The target is a PilZ domain-containing protein from Gammaproteobacteria.

Target sequence: MQTTARQYEEKRNFIRMNVDTGITFTKMGGQERHEARCRNLSGAGMLLETKKKLSAGERLRVNIPSDGPNFSPLNATVEVIRVDAIPDLHKFIVGVVIRQIEN

Starting antibody Fv: VH: EVQLVESGGGLVQPGGSLRLSCAASGFTISFYTMNWVRQAPGKGLEWVGQIDSKVLEGTTHYAESVKGRFTISRDDSKNSLYLQMNSLKTEDTAVYYCARLPTFPFGAKSYWGQGTTVTVSS VL: DIVMTQTPLSLSVTPGQPASISCKSSQSLQILDDINQLNWVLQKPGQSPQRLIYEASNRDSGVPDRFSGSGSGTDFTLKISRVEAEDVGVYYCMQSYNLPTFGQGTKLEIK

Computed backbone of the complex, before any changes:
Amino acid sequence: MQTTARQYEEKRNFIRMNVDTGITFTKMGGQERHEARCRNLSGAGMLLETKKKLSAGERLRVNIPSDGPNFSPLNATVEVIRVDAIPDLHKFIVGVVIRQIEN
Amino acid sequence: EVQLVESGGGLVQPGGSLRLSCAASGFTISFYTMNWVRQAPGKGLEWVGQIDSKVLEGTTHYAESVKGRFTISRDDSKNSLYLQMNSLKTEDTAVYYCARLPTFPFGAKSYWGQGTTVTVSS
Amino acid sequence: DIVMTQTPLSLSVTPGQPASISCKSSQSLQILDDINQLNWVLQKPGQSPQRLIYEASNRDSGVPDRFSGSGSGTDFTLKISRVEAEDVGVYYCMQSYNLPTFGQGTKLEIK
Repeated sequence: MQTTARQYEEKRNFIRMNVDTGITFTKMGGQERHEARCRNLSGAGMLLETKKKLSAGERLRVNIPSDGPNFSPLNATVEVIRVDAIPDLHKFIVGVVIRQIEN
Repeated sequence: EVQLVESGGGLVQPGGSLRLSCAASGFTISFYTMNWVRQAPGKGLEWVGQIDSKVLEGTTHYAESVKGRFTISRDDSKNSLYLQMNSLKTEDTAVYYCARLPTFPFGAKSYWGQGTTVTVSS
Repeated sequence: DIVMTQTPLSLSVTPGQPASISCKSSQSLQILDDINQLNWVLQKPGQSPQRLIYEASNRDSGVPDRFSGSGSGTDFTLKISRVEAEDVGVYYCMQSYNLPTFGQGTKLEIK
């Protein structure tokens, strides 16, 4: 059960992190890499700040880089739940839920 | 430990120029929106401008009171923030703070430097 | 610009008594139907500003629990349940919904 134990350890570490970091993502079915700022929320949710317009229901593959020597980069599939536009700043604030942690 | 240290303040005549520096340590400055905030003697805090994180393409924004006269820049190799102030007016006299102010929803922690004083007078 | 209006602008409080500061914004600061981008900042005499409260009601690390924030949308309140001598200074509300703007500040003094 090494894969299950590793997935648990990585998910546990992600949930316990005070995450406020840059990430990359791609839309599911797309190849173009986009950038966002990410904030970990309690549980399996997080918020993204990006210039890329997204819509509720979209799925993204996200890469959360290591923020220190004790963490490996994490890959996750997330689903967009809500998008707020801030037109004056030309940015979008995106609420997502984590659907799957991948490695 | 996070630190922000401003420098470059001083006395300057109206119409003059001055460049303020802010050295950041304990975090990578290009990951965050960085701000300049000022406080005139005996007055409240006034936001001056910001430079967005590299993810947001380093876009700059300014208060109307300084637009066209002040320029914010960042040097990632020195982990430093700058404020170029041109066409200075007596109204620009203030303590200038470098700050990491959380924008929505990022940067739960806020950090302020000690400030550097700019005095604009004849 | 989002205008932030504080009341009162000055407050003199007997030690051990409560204090309350109001902040109103010219537009809603709420995002995602839940998160209010309102911060409370304290500047003690001779010091740099420091944040006390973020997202309207969350205390920063190390902030005593006698400080509490409440409100949503356009109306927000900072309360100090029992004012202590170390609480003197100027309190600002600051919105982080858009380009930051500050309230005028509320000077808290001990009488």

The site lies mostly on the target's β-strands, where hydrophobic Leu47 and Ile93 sit among charged residues such as Arg37, Arg39, Glu49 and Arg82. HC and LC mark the binder's heavy and light chains, each numbered sequentially. All structures and binding effects here are computed predictions, not experimental measurements. The starting design, our first current lead, has no reliable pose, so we cannot say what its residues touch.

We begin with HC Ser53→Asp/HC Leu56→Phe/LC Leu32→Asp, in CDR-H2 and CDR-L1. In the model, this looks like a worse binder than the current lead. The added acids and aromatic ring leave the pose unresolved, with no contacts to explain why.

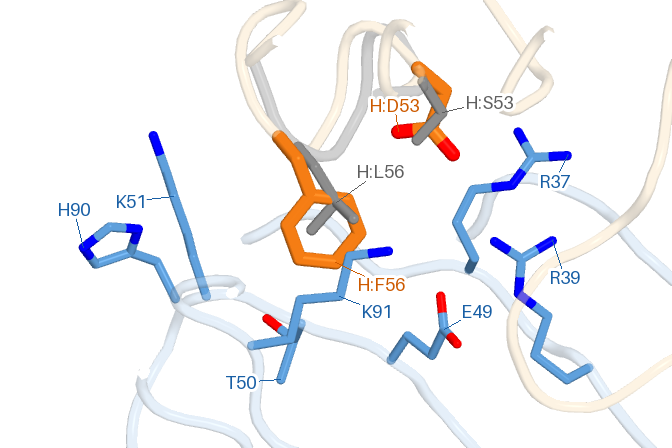
HC Ser53→Asp/HC Leu56→Phe, with old side chains gray, new ones orange and target residues, including Arg37, Glu49 and Lys51, blue. In every panel, a dashed line is a polar contact in that particular model; only those that persist from model to model count as bonds in the text.

HC Leu56→Arg/HC Phe106→Arg trades hydrophobic side chains in CDR-H2 and CDR-H3 for positive charges. Predicted recognition of the target is poorer, and placement remains uncertain.

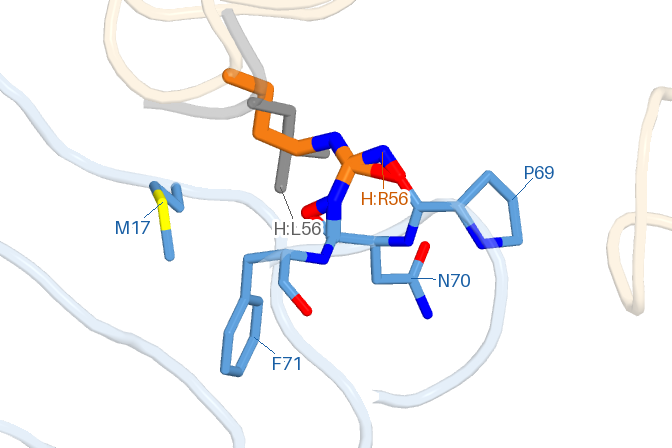
HC Leu56→Arg with target Met17, Pro69 and Phe71, the old binder overlaid on the new pose.

HC Leu56→Arg/LC Glu55→Asp pairs the same arginine with a shorter acid in CDR-L2. This design is predicted to associate less readily than the current lead, again without a dependable pose. The arginine never appears alone, so we cannot single it out.

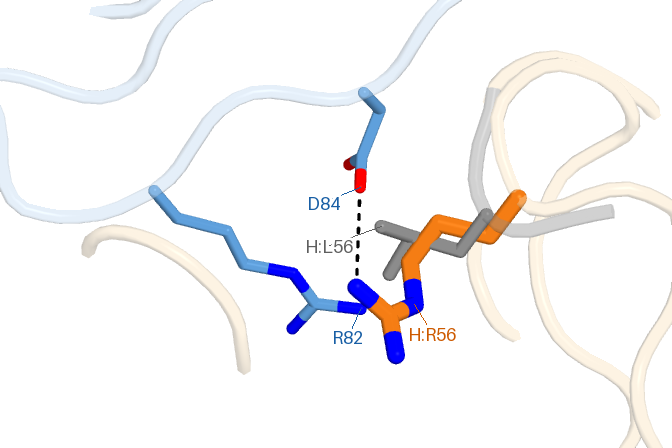
HC Leu56→Arg with target Arg82 and Asp84, the old binder overlaid on the new pose.

LC Leu32→His/LC Leu99→Tyr puts polar rings into CDR-L1 and CDR-L3. With these changes, the Fv is expected to bind more loosely. No clear binding mode emerges.

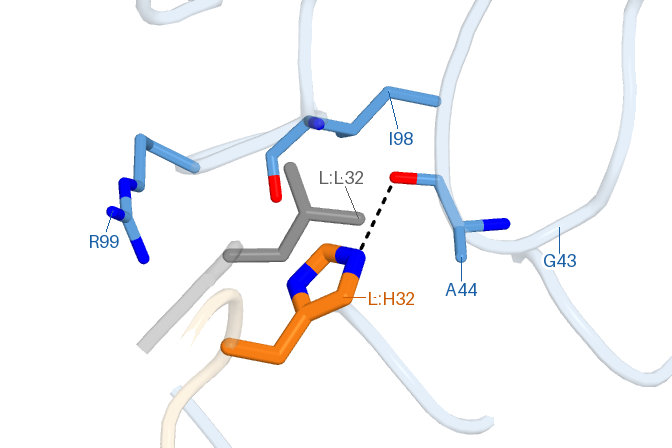
LC Leu32→His with target Ala44, Ile98 and Arg99, the old binder overlaid on the new pose.

HC Ala108→Leu/LC Asn98→Leu makes both CDR3 loops more hydrophobic. Against the modelled target, it performs worse than the current lead, and its pose is too doubtful to interpret.

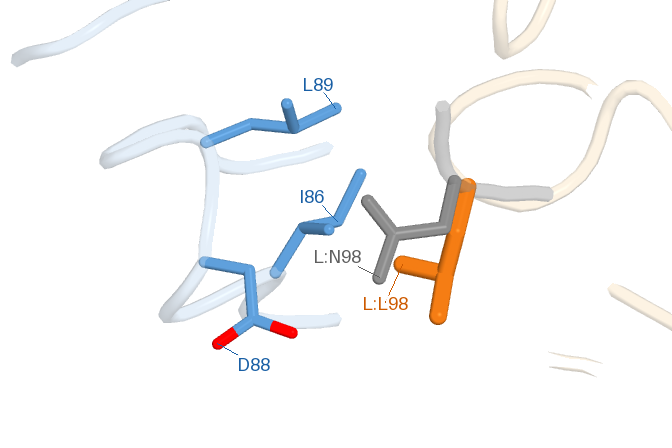
LC Asn98→Leu with target Ile86, Asp88 and Leu89.

HC Tyr32→Trp/LC Glu55→Val enlarges a CDR-H1 ring and removes a CDR-L2 charge. It looks like a weaker binder than the current lead in the prediction, and the interface stays undefined.

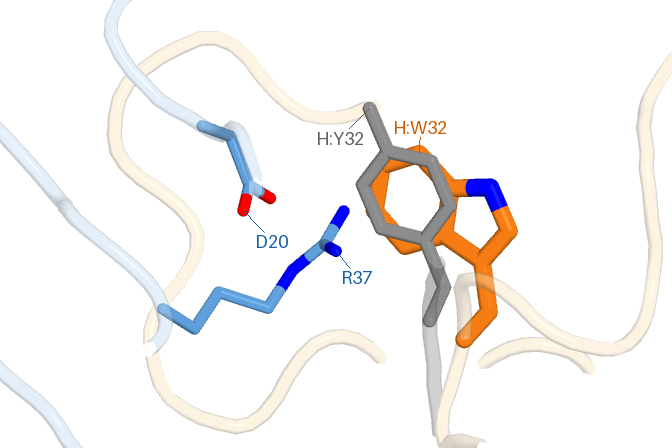
HC Tyr32→Trp with target Asp20 and Arg37.

HC Pro105→Tyr/HC Phe106→Glu/LC Tyr97→Leu alters the rigidity and charge of CDR-H3 and removes a CDR-L3 ring. Computed recognition is poorer, with no trustworthy structure to supply a reason.

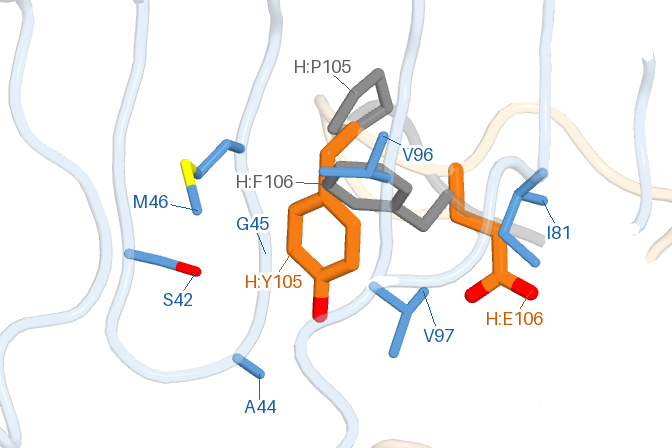
HC Pro105→Tyr/HC Phe106→Glu with target Met46, Ile81 and Val96, the old binder overlaid on the new pose.

HC Tyr32→Trp/HC Phe106→Tyr/LC Glu55→Leu swaps aromatics in CDR-H1 and CDR-H3 and replaces the CDR-L2 acid. The design is expected to associate less readily than the current lead. It too lacks a settled pose.

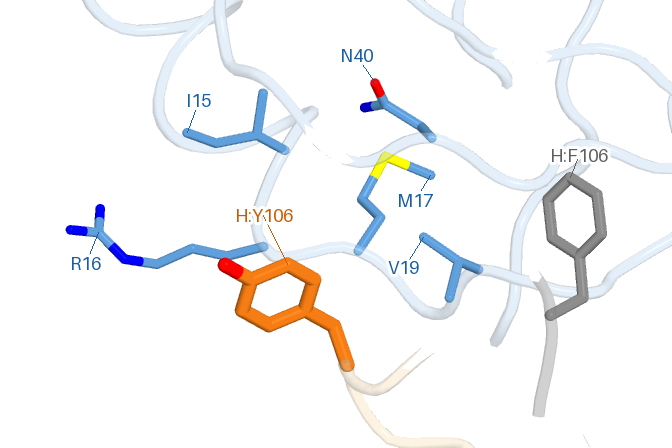
HC Phe106→Tyr with target Met17, Val19 and Asn40, the old binder overlaid on the new pose.

HC Phe31→Asp/LC Tyr54→Ile replaces aromatics in CDR-H1 and the LC framework. With these changes, the Fv is predicted to bind far more tightly, and it becomes the current lead. We now have a credible pose: the HC Asp31 backbone hydrogen-bonds to target Arg37, while LC Ile54 makes no lasting contact. Since neither new side chain has a clear partner, removing a bulky ring may be what lets the binder settle. Either change could be responsible.

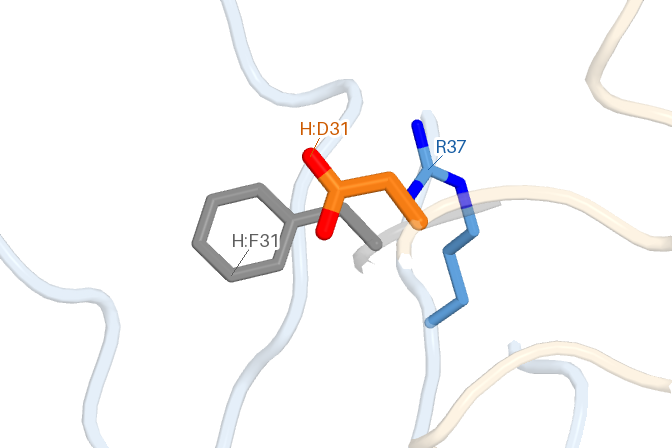
HC Phe31→Asp with target Arg37.

Next comes HC Pro105→Gly/LC Leu99→Asp. The CDR-H3 proline rests on target Leu47 and hydrogen-bonds through its backbone to target Arg39, while the CDR-L3 leucine lies against target Leu89. In the model, this design performs far worse than the current lead, and the pose becomes unreliable. Glycine may loosen the loop, and aspartate is probably a poor partner for a leucine.

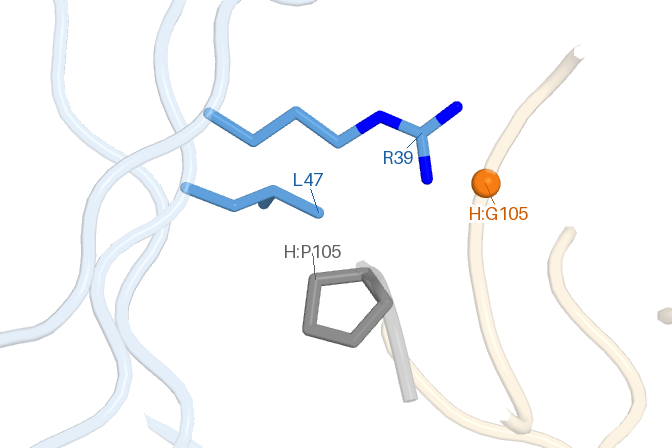
HC Pro105→Gly with target Arg39 and Leu47, the variant overlaid on the earlier pose.

Consider HC Gln50→Leu/HC Val55→Arg/HC Thr103→Asn. In CDR-H2, the glutamine grazes target Leu89 and the valine sits against target Glu35 and Ala36; the CDR-H3 threonine brushes target Glu49 and Lys91. As modelled, this looks like a worse binder than the current lead. HC Arg55 gains a salt bridge to target Glu35 and a hydrogen bond to the target Ile23 backbone, but HC Leu50 remains marginal and HC Asn103 has no steady partner. Packing against target Lys51, Val83 and Lys91 is lost elsewhere, which may outweigh the new bonds.

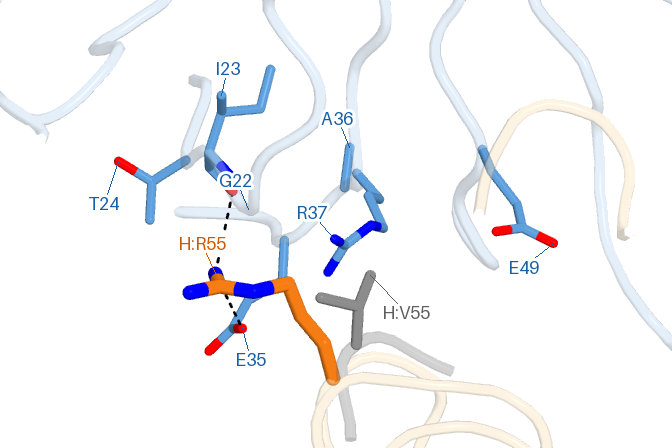
HC Val55→Arg with target Gly22, Ile23 and Glu35.

HC Phe106→Tyr/LC Ile31→Leu is chemically conservative. The CDR-H3 phenylalanine nestles among target Arg37, Cys38, Arg39, Leu47 and Glu49, and the CDR-L1 isoleucine meets target Ile93. Predicted recognition is far poorer, and the binder can no longer be placed with confidence. Perhaps the snug site cannot accept a hydroxyl, or leucine's different branching spoils the fit.

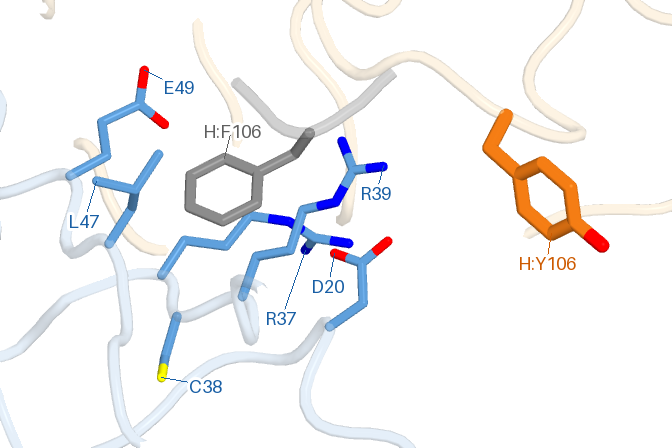
HC Phe106→Tyr with target Arg37, Arg39 and Leu47, the variant overlaid on the earlier pose.

Now take HC Asp31→Lys/HC Thr33→Asp/LC Asn98→Ser. In CDR-H1, the old aspartate bonds through its backbone to target Arg37 and the threonine has no stable contact; the CDR-L3 asparagine hydrogen-bonds to target Asp88. This design is predicted to associate more readily and becomes the current lead. HC Lys31 keeps the backbone bond despite the charge reversal, HC Asp33 forms a salt bridge with target Arg37, and LC Ser98 only skims the surface. The salt bridge plausibly outweighs both the lost hydrogen bond and the like charge of target Glu49 near HC Asp33, though no design isolates it.

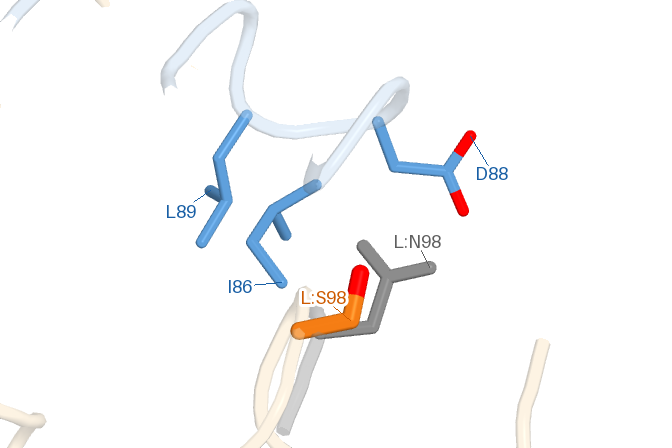
LC Asn98→Ser with target Ile86, Asp88 and Leu89.

HC Asp33→Leu/HC Phe104→Leu changes that aspartate and a CDR-H3 ring lying on target Leu47 and Ile93. With both leucines in place, the Fv is expected to bind far more loosely. HC Leu33 just reaches target Lys91, and HC Leu104 lies against target Arg39 instead. A new salt bridge between HC Asp52 and target Lys91 apparently cannot offset losing the old bridge, the aromatic packing and a hydrogen bond to target Asp20.

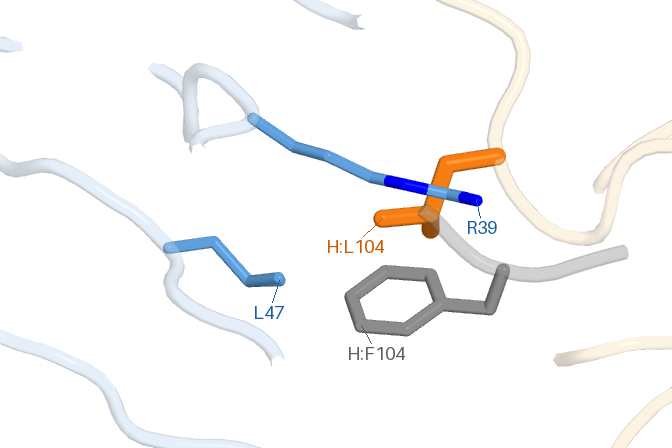
HC Phe104→Leu with target Arg39 and Leu47, the old binder overlaid on the new pose.

HC Tyr32→Val/LC Ile31→Gly changes both CDR1 loops. The tyrosine leans on and hydrogen-bonds to target Asp20, and the isoleucine contacts target Ile93. Computed performance is worse than for the current lead. Neither new residue holds a contact, the pose shifts, and target Arg37 hydrogen-bonds to HC Ser53 in place of HC Lys31. The larger side chains probably help position the binder.

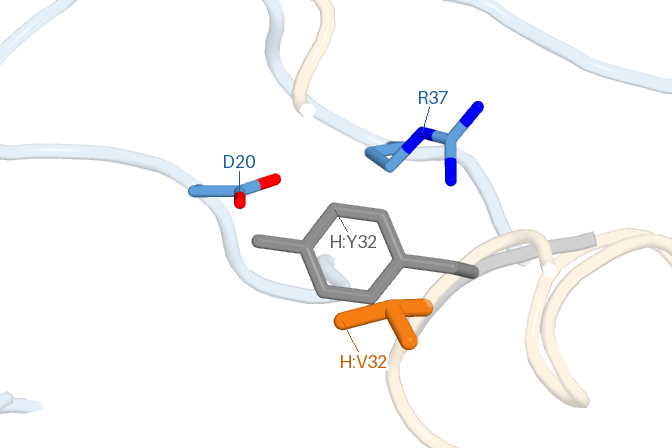
HC Tyr32→Val with target Asp20 and Arg37.

In HC Ser53→Trp/HC Leu56→Tyr/LC Leu99→His, the outgoing residues touch target Arg37, target Glu49 through Lys51, and target Asp88 and Leu89, respectively. The prediction points to a worse binder than the current lead. HC Trp53 adds contact with target Gly22, and HC Tyr56 hydrogen-bonds along target Glu49 through Lys51, but LC His99 hardly reaches its partners. HC Lys31 also loses its backbone bond and HC Val55 some packing, suggesting that the larger rings displace their neighbours.

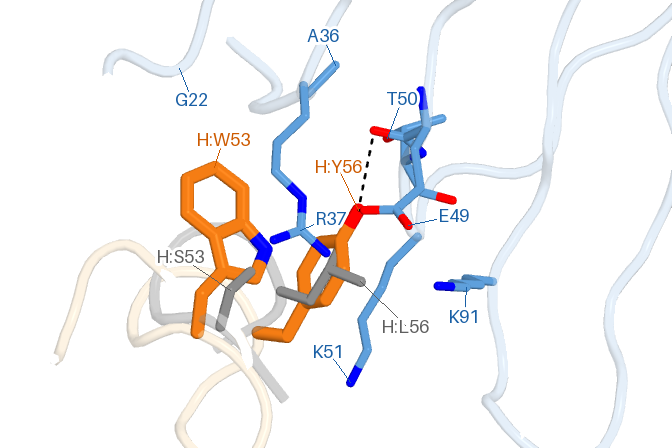
HC Ser53→Trp/HC Leu56→Tyr with target Gly22, Arg37, Glu49 and Lys51.

The best design overall carries HC Phe31→Lys/HC Thr33→Asp/LC Tyr54→Ile/LC Asn98→Ser. It is predicted to bind far better than the start, with moderate confidence in its interface.

Final sequence: VH: EVQLVESGGGLVQPGGSLRLSCAASGFTISKYDMNWVRQAPGKGLEWVGQIDSKVLEGTTHYAESVKGRFTISRDDSKNSLYLQMNSLKTEDTAVYYCARLPTFPFGAKSYWGQGTTVTVSS VL: DIVMTQTPLSLSVTPGQPASISCKSSQSLQILDDINQLNWVLQKPGQSPQRLIIEASNRDSGVPDRFSGSGSGTDFTLKISRVEAEDVGVYYCMQSYSLPTFGQGTKLEIK

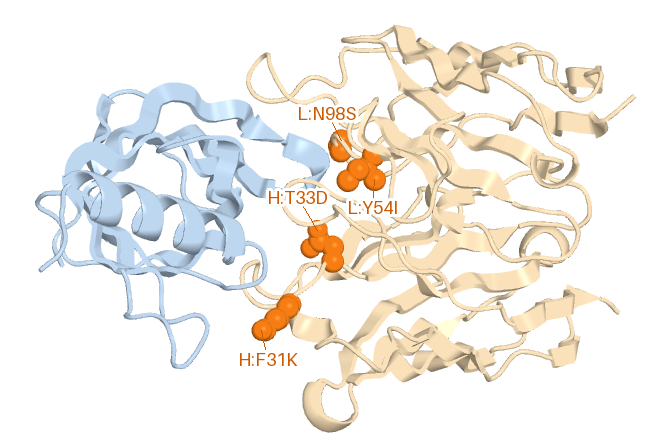
The final complex, with the target pale blue, the binder pale orange and side chains that differ from the start as orange spheres.

What does this target want? The predictions favor acids facing its arginines: HC Asp33 at target Arg37, LC Glu55 at target Arg39 and LC Asp33 at target Arg82. They favor hydrophobic cover for the target's Leu47 and Ile93 patch, from HC Phe104, LC Ile31 and LC Leu32, and for target Ile86 and Leu89, from LC Tyr97 and LC Leu99. HC Pro105 and HC Phe106 fit around target Arg39, HC Tyr32 offers a hydrogen bond to target Asp20, and aliphatic HC Val55 and HC Leu56 supply the main CDR-H2 packing. HC position 31 works through its backbone and accepts either charge.

Because the changes come in groups, the cautions are tentative. The predictions disfavor keeping both original aromatics at HC 31 and LC 54, crowding CDR-H2 with large side chains, and shrinking or reshaping the hydrophobic contacts of CDR-H3 and CDR-L1, even conservatively.